# Side-chain chemistry of a nanobody against peptidyl-tRNA hydrolase

A protein surface that mixes charged and nonpolar groups poses a chemical problem: a binder must cover the nonpolar parts while compensating the charges for the water they lose. Here that surface belongs to a peptidyl-tRNA hydrolase from a bony vertebrate, possibly a single domain of it. Every structure and outcome below comes from computational prediction rather than measurement.

Target: MRGHASPYSNMAAPGTAAGAATATALVQYVVLRGDLARSWSLGAVVAQGCHAALAAAHAHWHHPDTRAYLSAGGAMRTVVLEAPDEAALTALAQTLQQHSIDHEVWTEQPENVPSCLALRPYPKDQVHPHLKKFKLLK

Starting nanobody: QVQLQESGGGLVQAGGSLRLSCAASGSLDNVFSRGWYRQAPGKEREFVAAILGIGSTRYADSVKGRFTISRDNAKNTVYLQMNSLKPEDTAVYYCAVKKEDLERTFYWGQGTQVTVSS

Predicted complex (target, then binder):
């Protein structure tokens, strides 16, 4: 039982394993190019999301939020958004870099085609302002 | 299975042009790209150009502005127009189909020789 304390102020120092029922839930955002998704099979689209999500989690494995997210016993939240084209995806990557928000862009080689971007797991409120203009992938 | 047959290679003087063709048969489901690669003697096979399933094209820096990839979907054929050829373009040119799967499966043609004399 966590008591009355706020998840951030009464939790132990940063890096304490999560699991707080009252804390902001961790989300992994995945942003996929809608133009590519509509030309590919469903399996190919899913694979791109998996590539980006795994790359982001692997690259930021040491981060406490990533470890807490992956250890949550099946309570992972993944949100898949759509960027309309390559320019939109690239602009998002630049914005995330500018704000020091950890992410990975999956790029198909040798053609050098960015297809998908994923953030590491974050509390929703930390990253939502940069993502709110993108719609759910339908 | 995909089967690919290149044609159009040959000997050409520097500054000249050639047009390569690649006819495909078999299953073209789940194609990420169709394209061209080349291999000079003693070197690794390298990317030249591709046309993606959505129609956009990509080129290696060494050929941008000189080579143009296009397709004819009715004939299941991809073309490579090569202009302003240089001796360093000398290679065996391979047509390829890259499938969209976890293994990144490639299907290759047998290759066509392009020789650019100075």
């Amino acid at each position: 039982m966590r008591g009355h304390a706020s998840p951030y102020s009464n939790m132990a120092a940063p890096g304490t394993a999560a699991g707080a029922a009252t804390a902001t839930a961790l989300v992994q955002y995945v942003v996929l190019r809608g133009d590519l998704a509509r030309s590919w099979s469903l399996g190919a689209v899913v694979a791109q999301g998996c590539h980006a999500a795994l790359a982001a989690a692997h690259a930021h494995w040491h981060h406490p939020d990533t470890r807490a997210y992956l250890s949550a016993g099946g309570a992972m939240r993944t949100v898949v958004l759509e960027a309309p084209d390559e320019a939109a995806l690239t602009a998002l990557a630049q914005t995330l870099q500018q704000h020091s928000i950890d992410h990975e862009v999956w790029t198909e080689q040798p053609e050098n085609v960015p297809s998908c971007l994923a953030l590491r797991p974050y509390p929703k409120d930390q990253v939502h302002p940069h993502l709110k203009k993108f719609k759910l992938l339908k | 299975q995909v089967q690919l047959q290149e044609s159009g290679g040959g000997l050409v003087q520097a500054g000249g042009s050639l047009r390569l063709s690649c006819a495909a048969s078999g299953s073209l489901d789940n194609v990420f790209s169709r394209g061209w690669y080349r291999q000079a003697p003693g070197k690794e096979r390298e990317f030249v150009a591709a046309i993606l399933g959505i129609g956009s094209t990509r080129y290696a820096d060494s050929v941008k502005g000189r080579f143009t990839i296009s397709r004819d979907n009715a004939k299941n054929t991809v073309y490579l127009q090569m202009n302003s050829l240089k001796p360093e373009d000398t290679a065996v040119y391979y047509c390829a189909v890259k499938k969209e799967d976890l293994e990144r499966t490639f299907y290759w043609g047998q290759g066509t020789q392009v020789t650019v004399s100075s």

Numbering runs sequentially along each chain, without an antibody scheme. Each round makes its swaps in the binder, working from and comparing with the best design so far. The starting nanobody has no reliably predicted position on the target.

## 1. K98R

K98R, in CDR3, is predicted to be neutral and is not kept. The swap preserves the positive charge, and neither version docks reliably enough for contacts to be read.

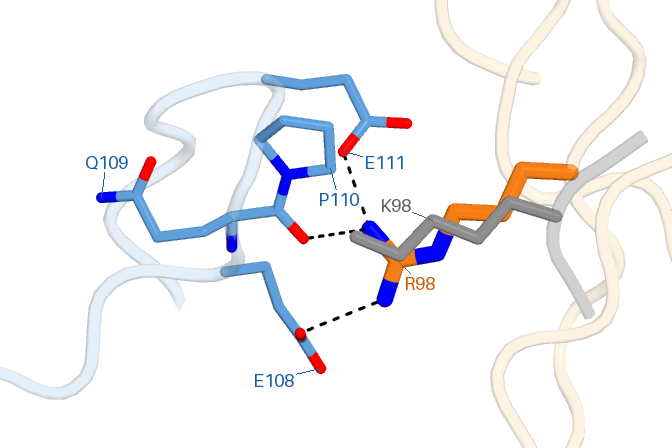
K98R is shown with target E108, Q109, P110 and E111, the old side chain in gray, the new in orange and the target in blue. Each close-up shows one of several predicted models, with close polar atoms joined by dashes; a bond that most other predictions lack is treated as absent in the text.

## 2. L52M

With L52M in CDR2, the design ranks lower, so leucine stays. A branched hydrophobic side chain becomes a more flexible one, but with both placements uncertain, contacts offer no explanation.

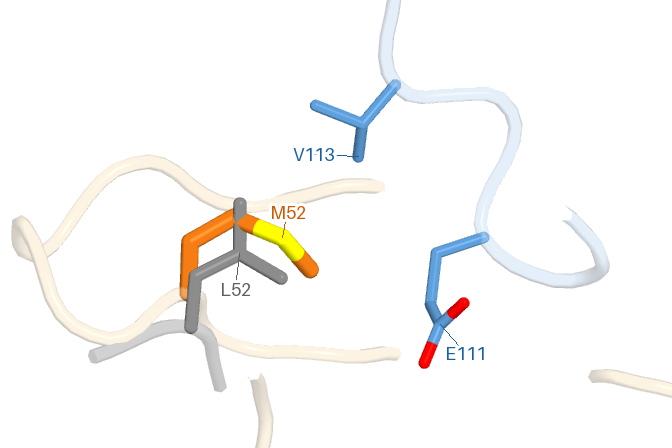
L52M is shown with target E111 and V113.

## 3. N30H/K98R

Combining N30H in CDR1 with K98R is predicted to strengthen binding, and both swaps are kept. A defined complex now emerges. Binder R98 forms salt bridges with target E108 and E111 and a hydrogen bond to the target's Q109 backbone, as suits a guanidinium group that donates in several directions. Binder H30 only grazes target S41. Yet K98R alone is neutral, so the gain appears to need H30, whether independently or together with R98.

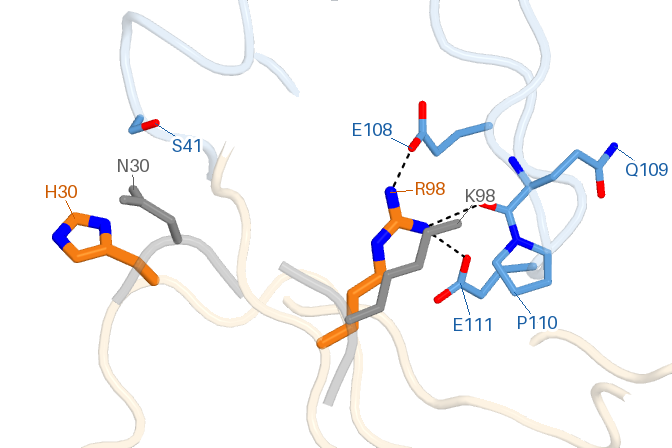
N30H/K98R is shown with target S41 and E108 through E111.

## 4. F32Y

Predicted affinity falls with F32Y in CDR1, and the swap is dropped. Binder F32 rests against target W40, E108, E111 and V113, whereas the tyrosine variant has no dependable placement. The added hydroxyl may lack room or a partner there.

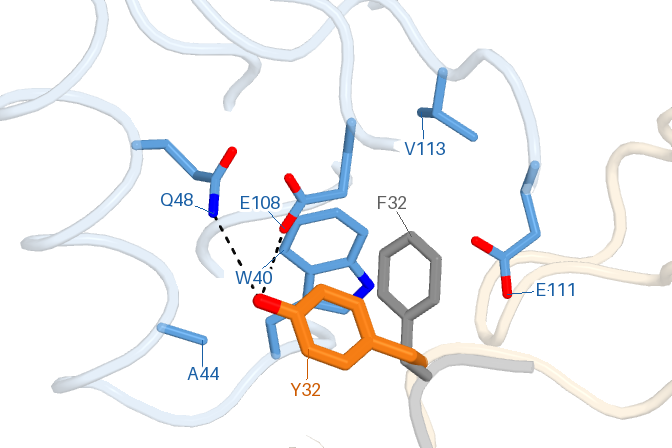
F32Y is shown with target W40, E108, E111 and V113.

## 5. E100A

The CDR3 swap E100A ranks higher and is carried forward. Both residues contact target W40, and a hydrogen bond to the target's S41 backbone passes from the glutamate side chain to the alanine backbone. Binder H30 gains contact with W40 and a hydrogen bond to the target's S39 backbone. Removing a charge beside the indole plausibly outweighs the costs: binder F106 leaves target P110, and binder R58 loses its bond to the target's N112 backbone while approaching the like-charged target R33.

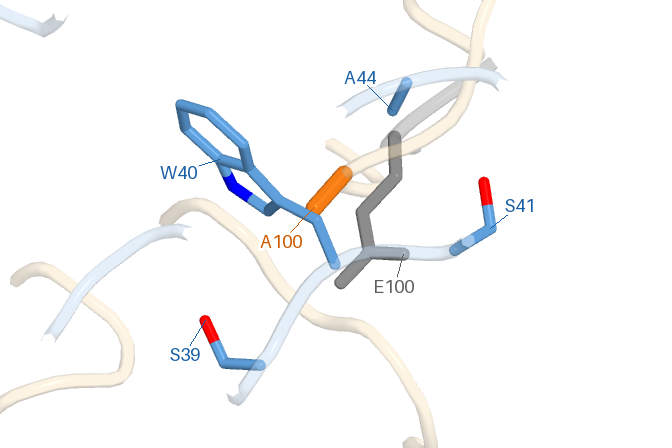
E100A is shown with target S39, W40, S41 and A44.

## 6. F32N/L102Y

F32N/L102Y, spanning CDR1 and CDR3, is predicted to be strongly deleterious and is discarded. The complex becomes poorly defined. Asparagine probably cannot replace the phenyl ring against target W40 and V113. However, binder L102 only skims target S41, G43, A44 and A47, and a bulkier tyrosine there could also interfere.

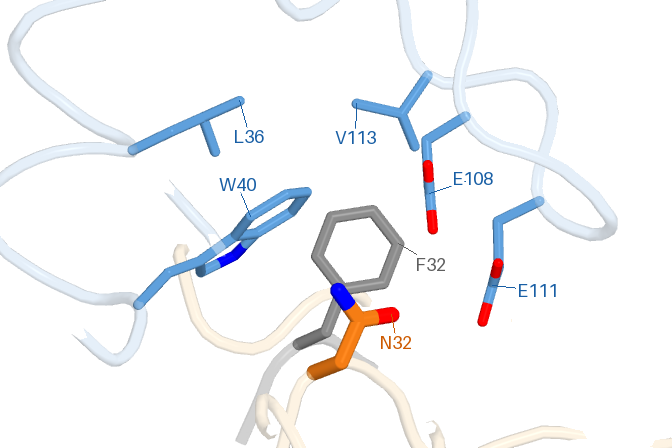
F32N is shown with target L36, W40 and V113.

## 7. S33N/A100Y

Pairing S33N in CDR1 with A100Y in CDR3 ranks worse, and neither is adopted. Beforehand, binder S33 hydrogen-bonds to target E111 and binder A100 lies against target W40. The variant docks unreliably. Asparagine may fit the serine's hydrogen bond poorly, but this round cannot separate the two swaps.

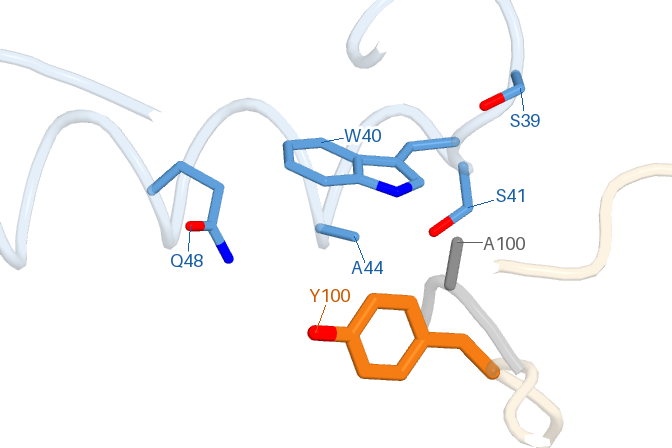
A100Y, laid onto the earlier design's pose, is shown with target W40, S41 and A44.

## 8. R58Y

Predicted affinity rises with R58Y in CDR2, which joins the best design so far. Binder R58 forms a salt bridge with target E86 but sits near the positive target R33. Tyrosine hydrogen-bonds to both and retains contact with target V113. Its neutral hydroxyl can donate and accept, which likely suits this oppositely charged pair. Elsewhere, binder A50 meets target E111 and binder F106 regains target P110, although binder H30 loses its bond to target S39.

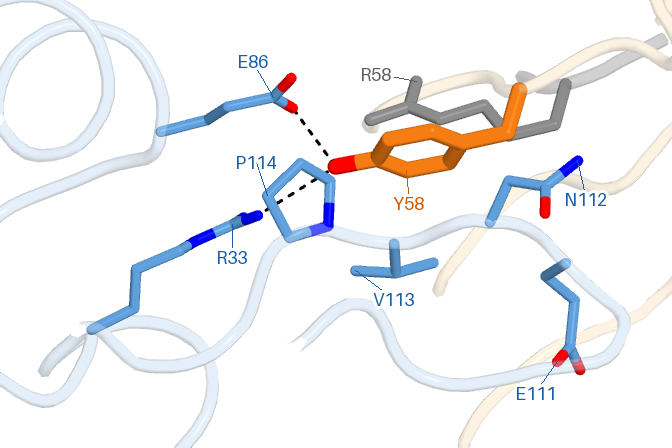
R58Y is shown with target R33, E86 and V113.

## 9. R98E

R98E in CDR3 is predicted to weaken binding greatly, so arginine remains. The swap removes the partner of target E108 and E111, and no clear binding mode survives. Repulsion among the carboxylates is a likely further penalty.

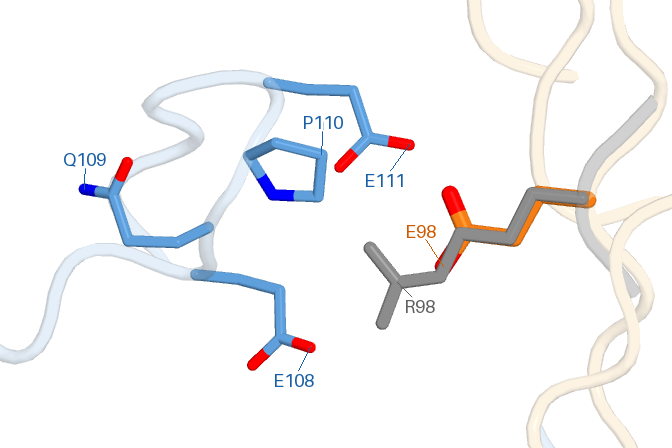
R98E, laid onto the earlier design's pose, is shown with target E108 through E111.

## 10. Y58D/R98G

The design ranks far lower with Y58D/R98G, in CDR2 and CDR3, and the pair is rejected. Its placement is uncertain. Glycine offers nothing to target E108 and E111, while aspartate would bring a negative charge toward target E86. Either change could account for the decline.

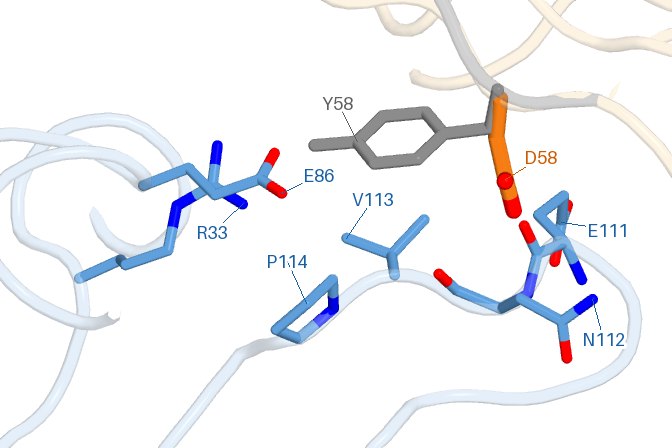
Y58D, laid onto the earlier design's pose, is shown with target R33, E86 and V113.

## 11. F32T/L52R

Predicted affinity falls sharply with F32T in CDR1 and L52R in CDR2, and both are set aside. Binder F32 and L52 each touch target V113, with F32 also covering target W40. The variant finds no convincing orientation, perhaps because a small polar residue and a charged one serve this nonpolar patch poorly.

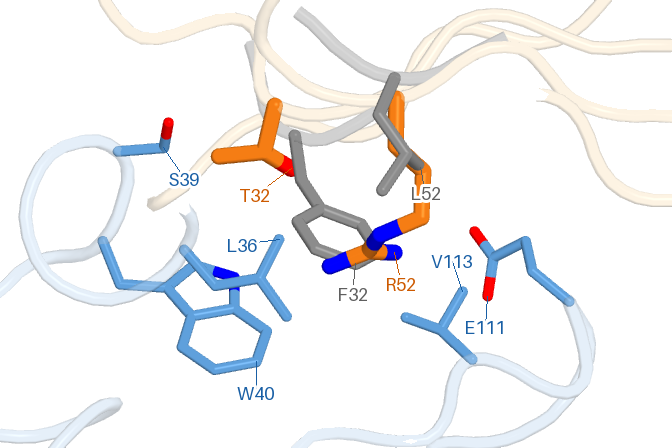
F32T/L52R, laid onto the earlier design's pose, is shown with target L36, W40 and V113.

## 12. S33K/Y58N

S33K/Y58N, in CDR1 and CDR2, ranks much worse and is not retained. The model no longer settles on a complex. Lysine could complement target E111 in charge but may be too long for the serine's space, and asparagine probably falls short of target R33 and E86. Their separate effects are unknown.

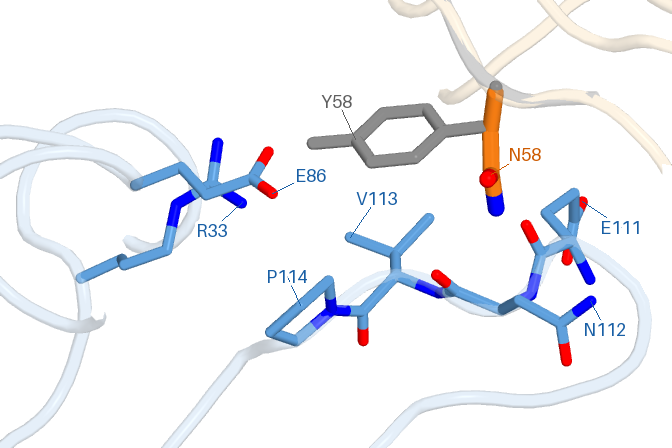
Y58N, laid onto the earlier design's pose, is shown with target R33, E86 and V113.

## 13. A50R/A100Q

Together, A50R in CDR2 and A100Q in CDR3 are predicted to be highly deleterious, so both alanines stay. Binder A50 lies against target E111 and binder A100 against target W40, while the variant cannot be placed with confidence. Crowding by arginine may outweigh its attraction to E111, though glutamine could contribute too.

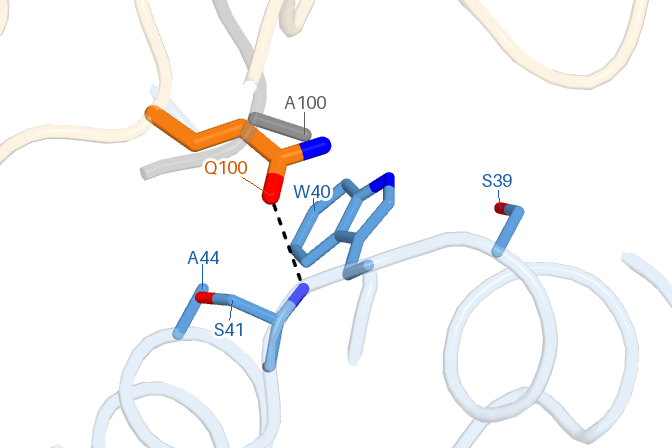
A100Q is shown with target S39, W40, S41 and A44.

## 14. Y58F

Y58F in CDR2 ranks far lower, and tyrosine is retained. Only the hydroxyl is removed, yet the docking becomes unreliable. This suggests that the hydrogen bonds to target R33 and E86 matter, and that a ring against target V113 is insufficient.

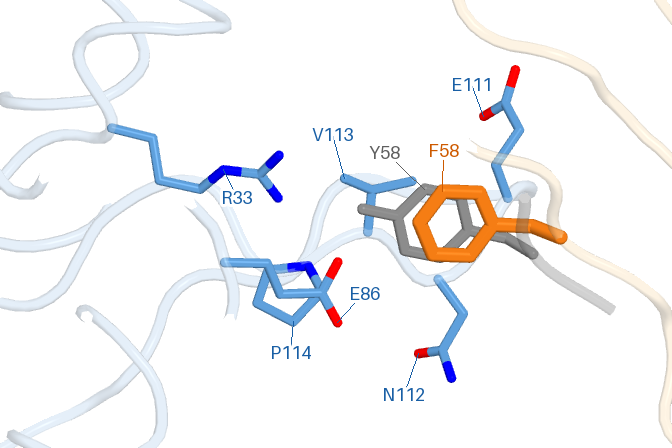
Y58F is shown with target R33, E86 and V113.

## 15. G53R/A100Y

G53R/A100Y, in CDR2 and CDR3, is predicted to be beneficial, and both are carried forward. Binder G53 has no consistent contact, and R53 merely brushes target S39. At binder position 100, tyrosine trades target W40 for G43 and A44, small helical residues that leave room for a ring. Binder F32 leaves target E111, gaining target A44 and a backbone hydrogen bond to W40. Binder R104 loses a salt bridge with target E108.

A100Y also appears in the lower-ranking pair of round 7, so either S33N causes that decline or the tyrosine's effect depends on its surroundings. Neither swap is isolated here.

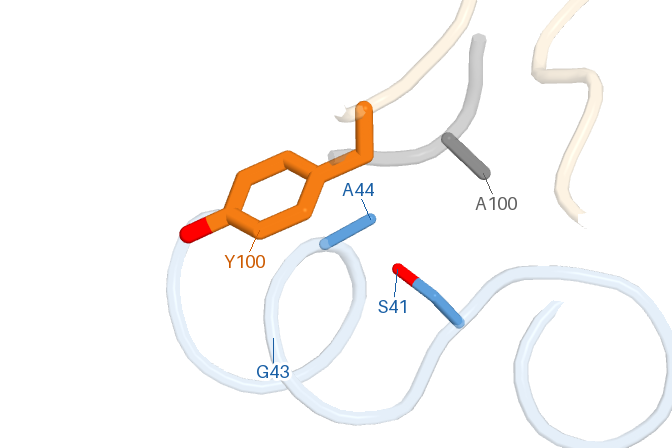
A100Y is shown with target S41, G43 and A44, with the old binder laid onto the new pose.

## 16. V31L/D101G

With V31L in CDR1 and D101G in CDR3, predicted affinity rises, and both are kept. Binder residue 31 makes only glancing contact with target W40 in either form, and residue 101 makes no persistent contact. The contacts therefore do not explain the gain.

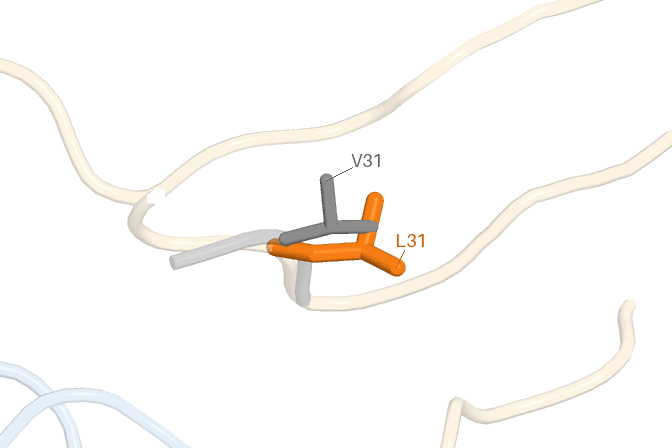
V31L is shown with no target residue near enough to draw.

## 17. Y100V/F106L

The CDR3 pair Y100V/F106L is predicted to weaken binding substantially and is rejected. Binder V100 keeps target A44 but gives up G43, and binder L106 loses target P110. Binder F32 shifts from target A44 toward E108, E111 and V113, losing its backbone hydrogen bond to target W40. The smaller side chains probably cover the site less well than the rings, although their shares of the loss are unresolved.

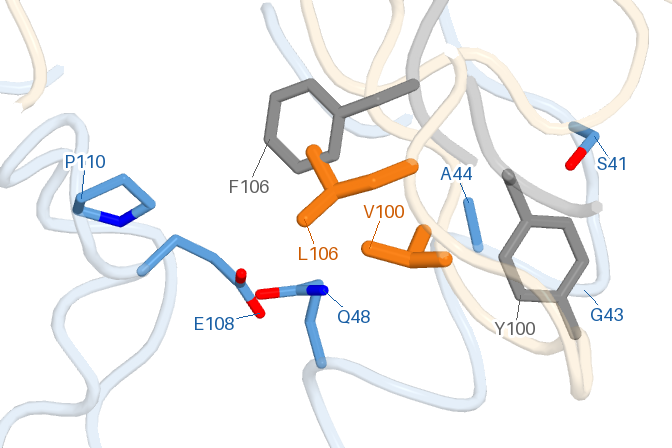
Y100V/F106L is shown with target G43, A44 and P110.

## What the predictions favor

The best design overall comes from round 16 and ranks far higher than the start. It carries N30H/V31L/G53R/R58Y/K98R/E100Y/D101G and has a confidently predicted interface.

Final nanobody: QVQLQESGGGLVQAGGSLRLSCAASGSLDHLFSRGWYRQAPGKEREFVAAILRIGSTYYADSVKGRFTISRDNAKNTVYLQMNSLKPEDTAVYYCAVRKYGLERTFYWGQGTQVTVSS

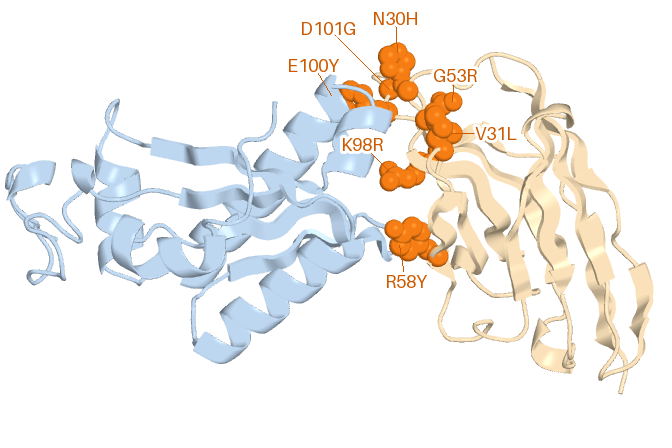
The final complex is shown with the target in pale blue, the binder in pale orange and side chains that differ from the start as orange spheres.

For the target's acidic E108–E111 segment, the predictions favor arginine at binder position 98, with small S33 and A50 beside target E111 and aromatic Y37, F47 and F106 around target P110. The target's R33/E86 pair is best served by tyrosine at binder position 58, hydroxyl included. Nonpolar coverage comes from binder F32 on target W40, binder L52 on target V113 and binder Y100 on target G43 and A44.

Single swaps argue against an acid at binder position 98 or 100, arginine or phenylalanine at 58, tyrosine at 32 and methionine at 52. Paired swaps suggest, less certainly, avoiding long positive side chains at 33, 50 and 52, and smaller replacements for the rings at 32, 100 and 106.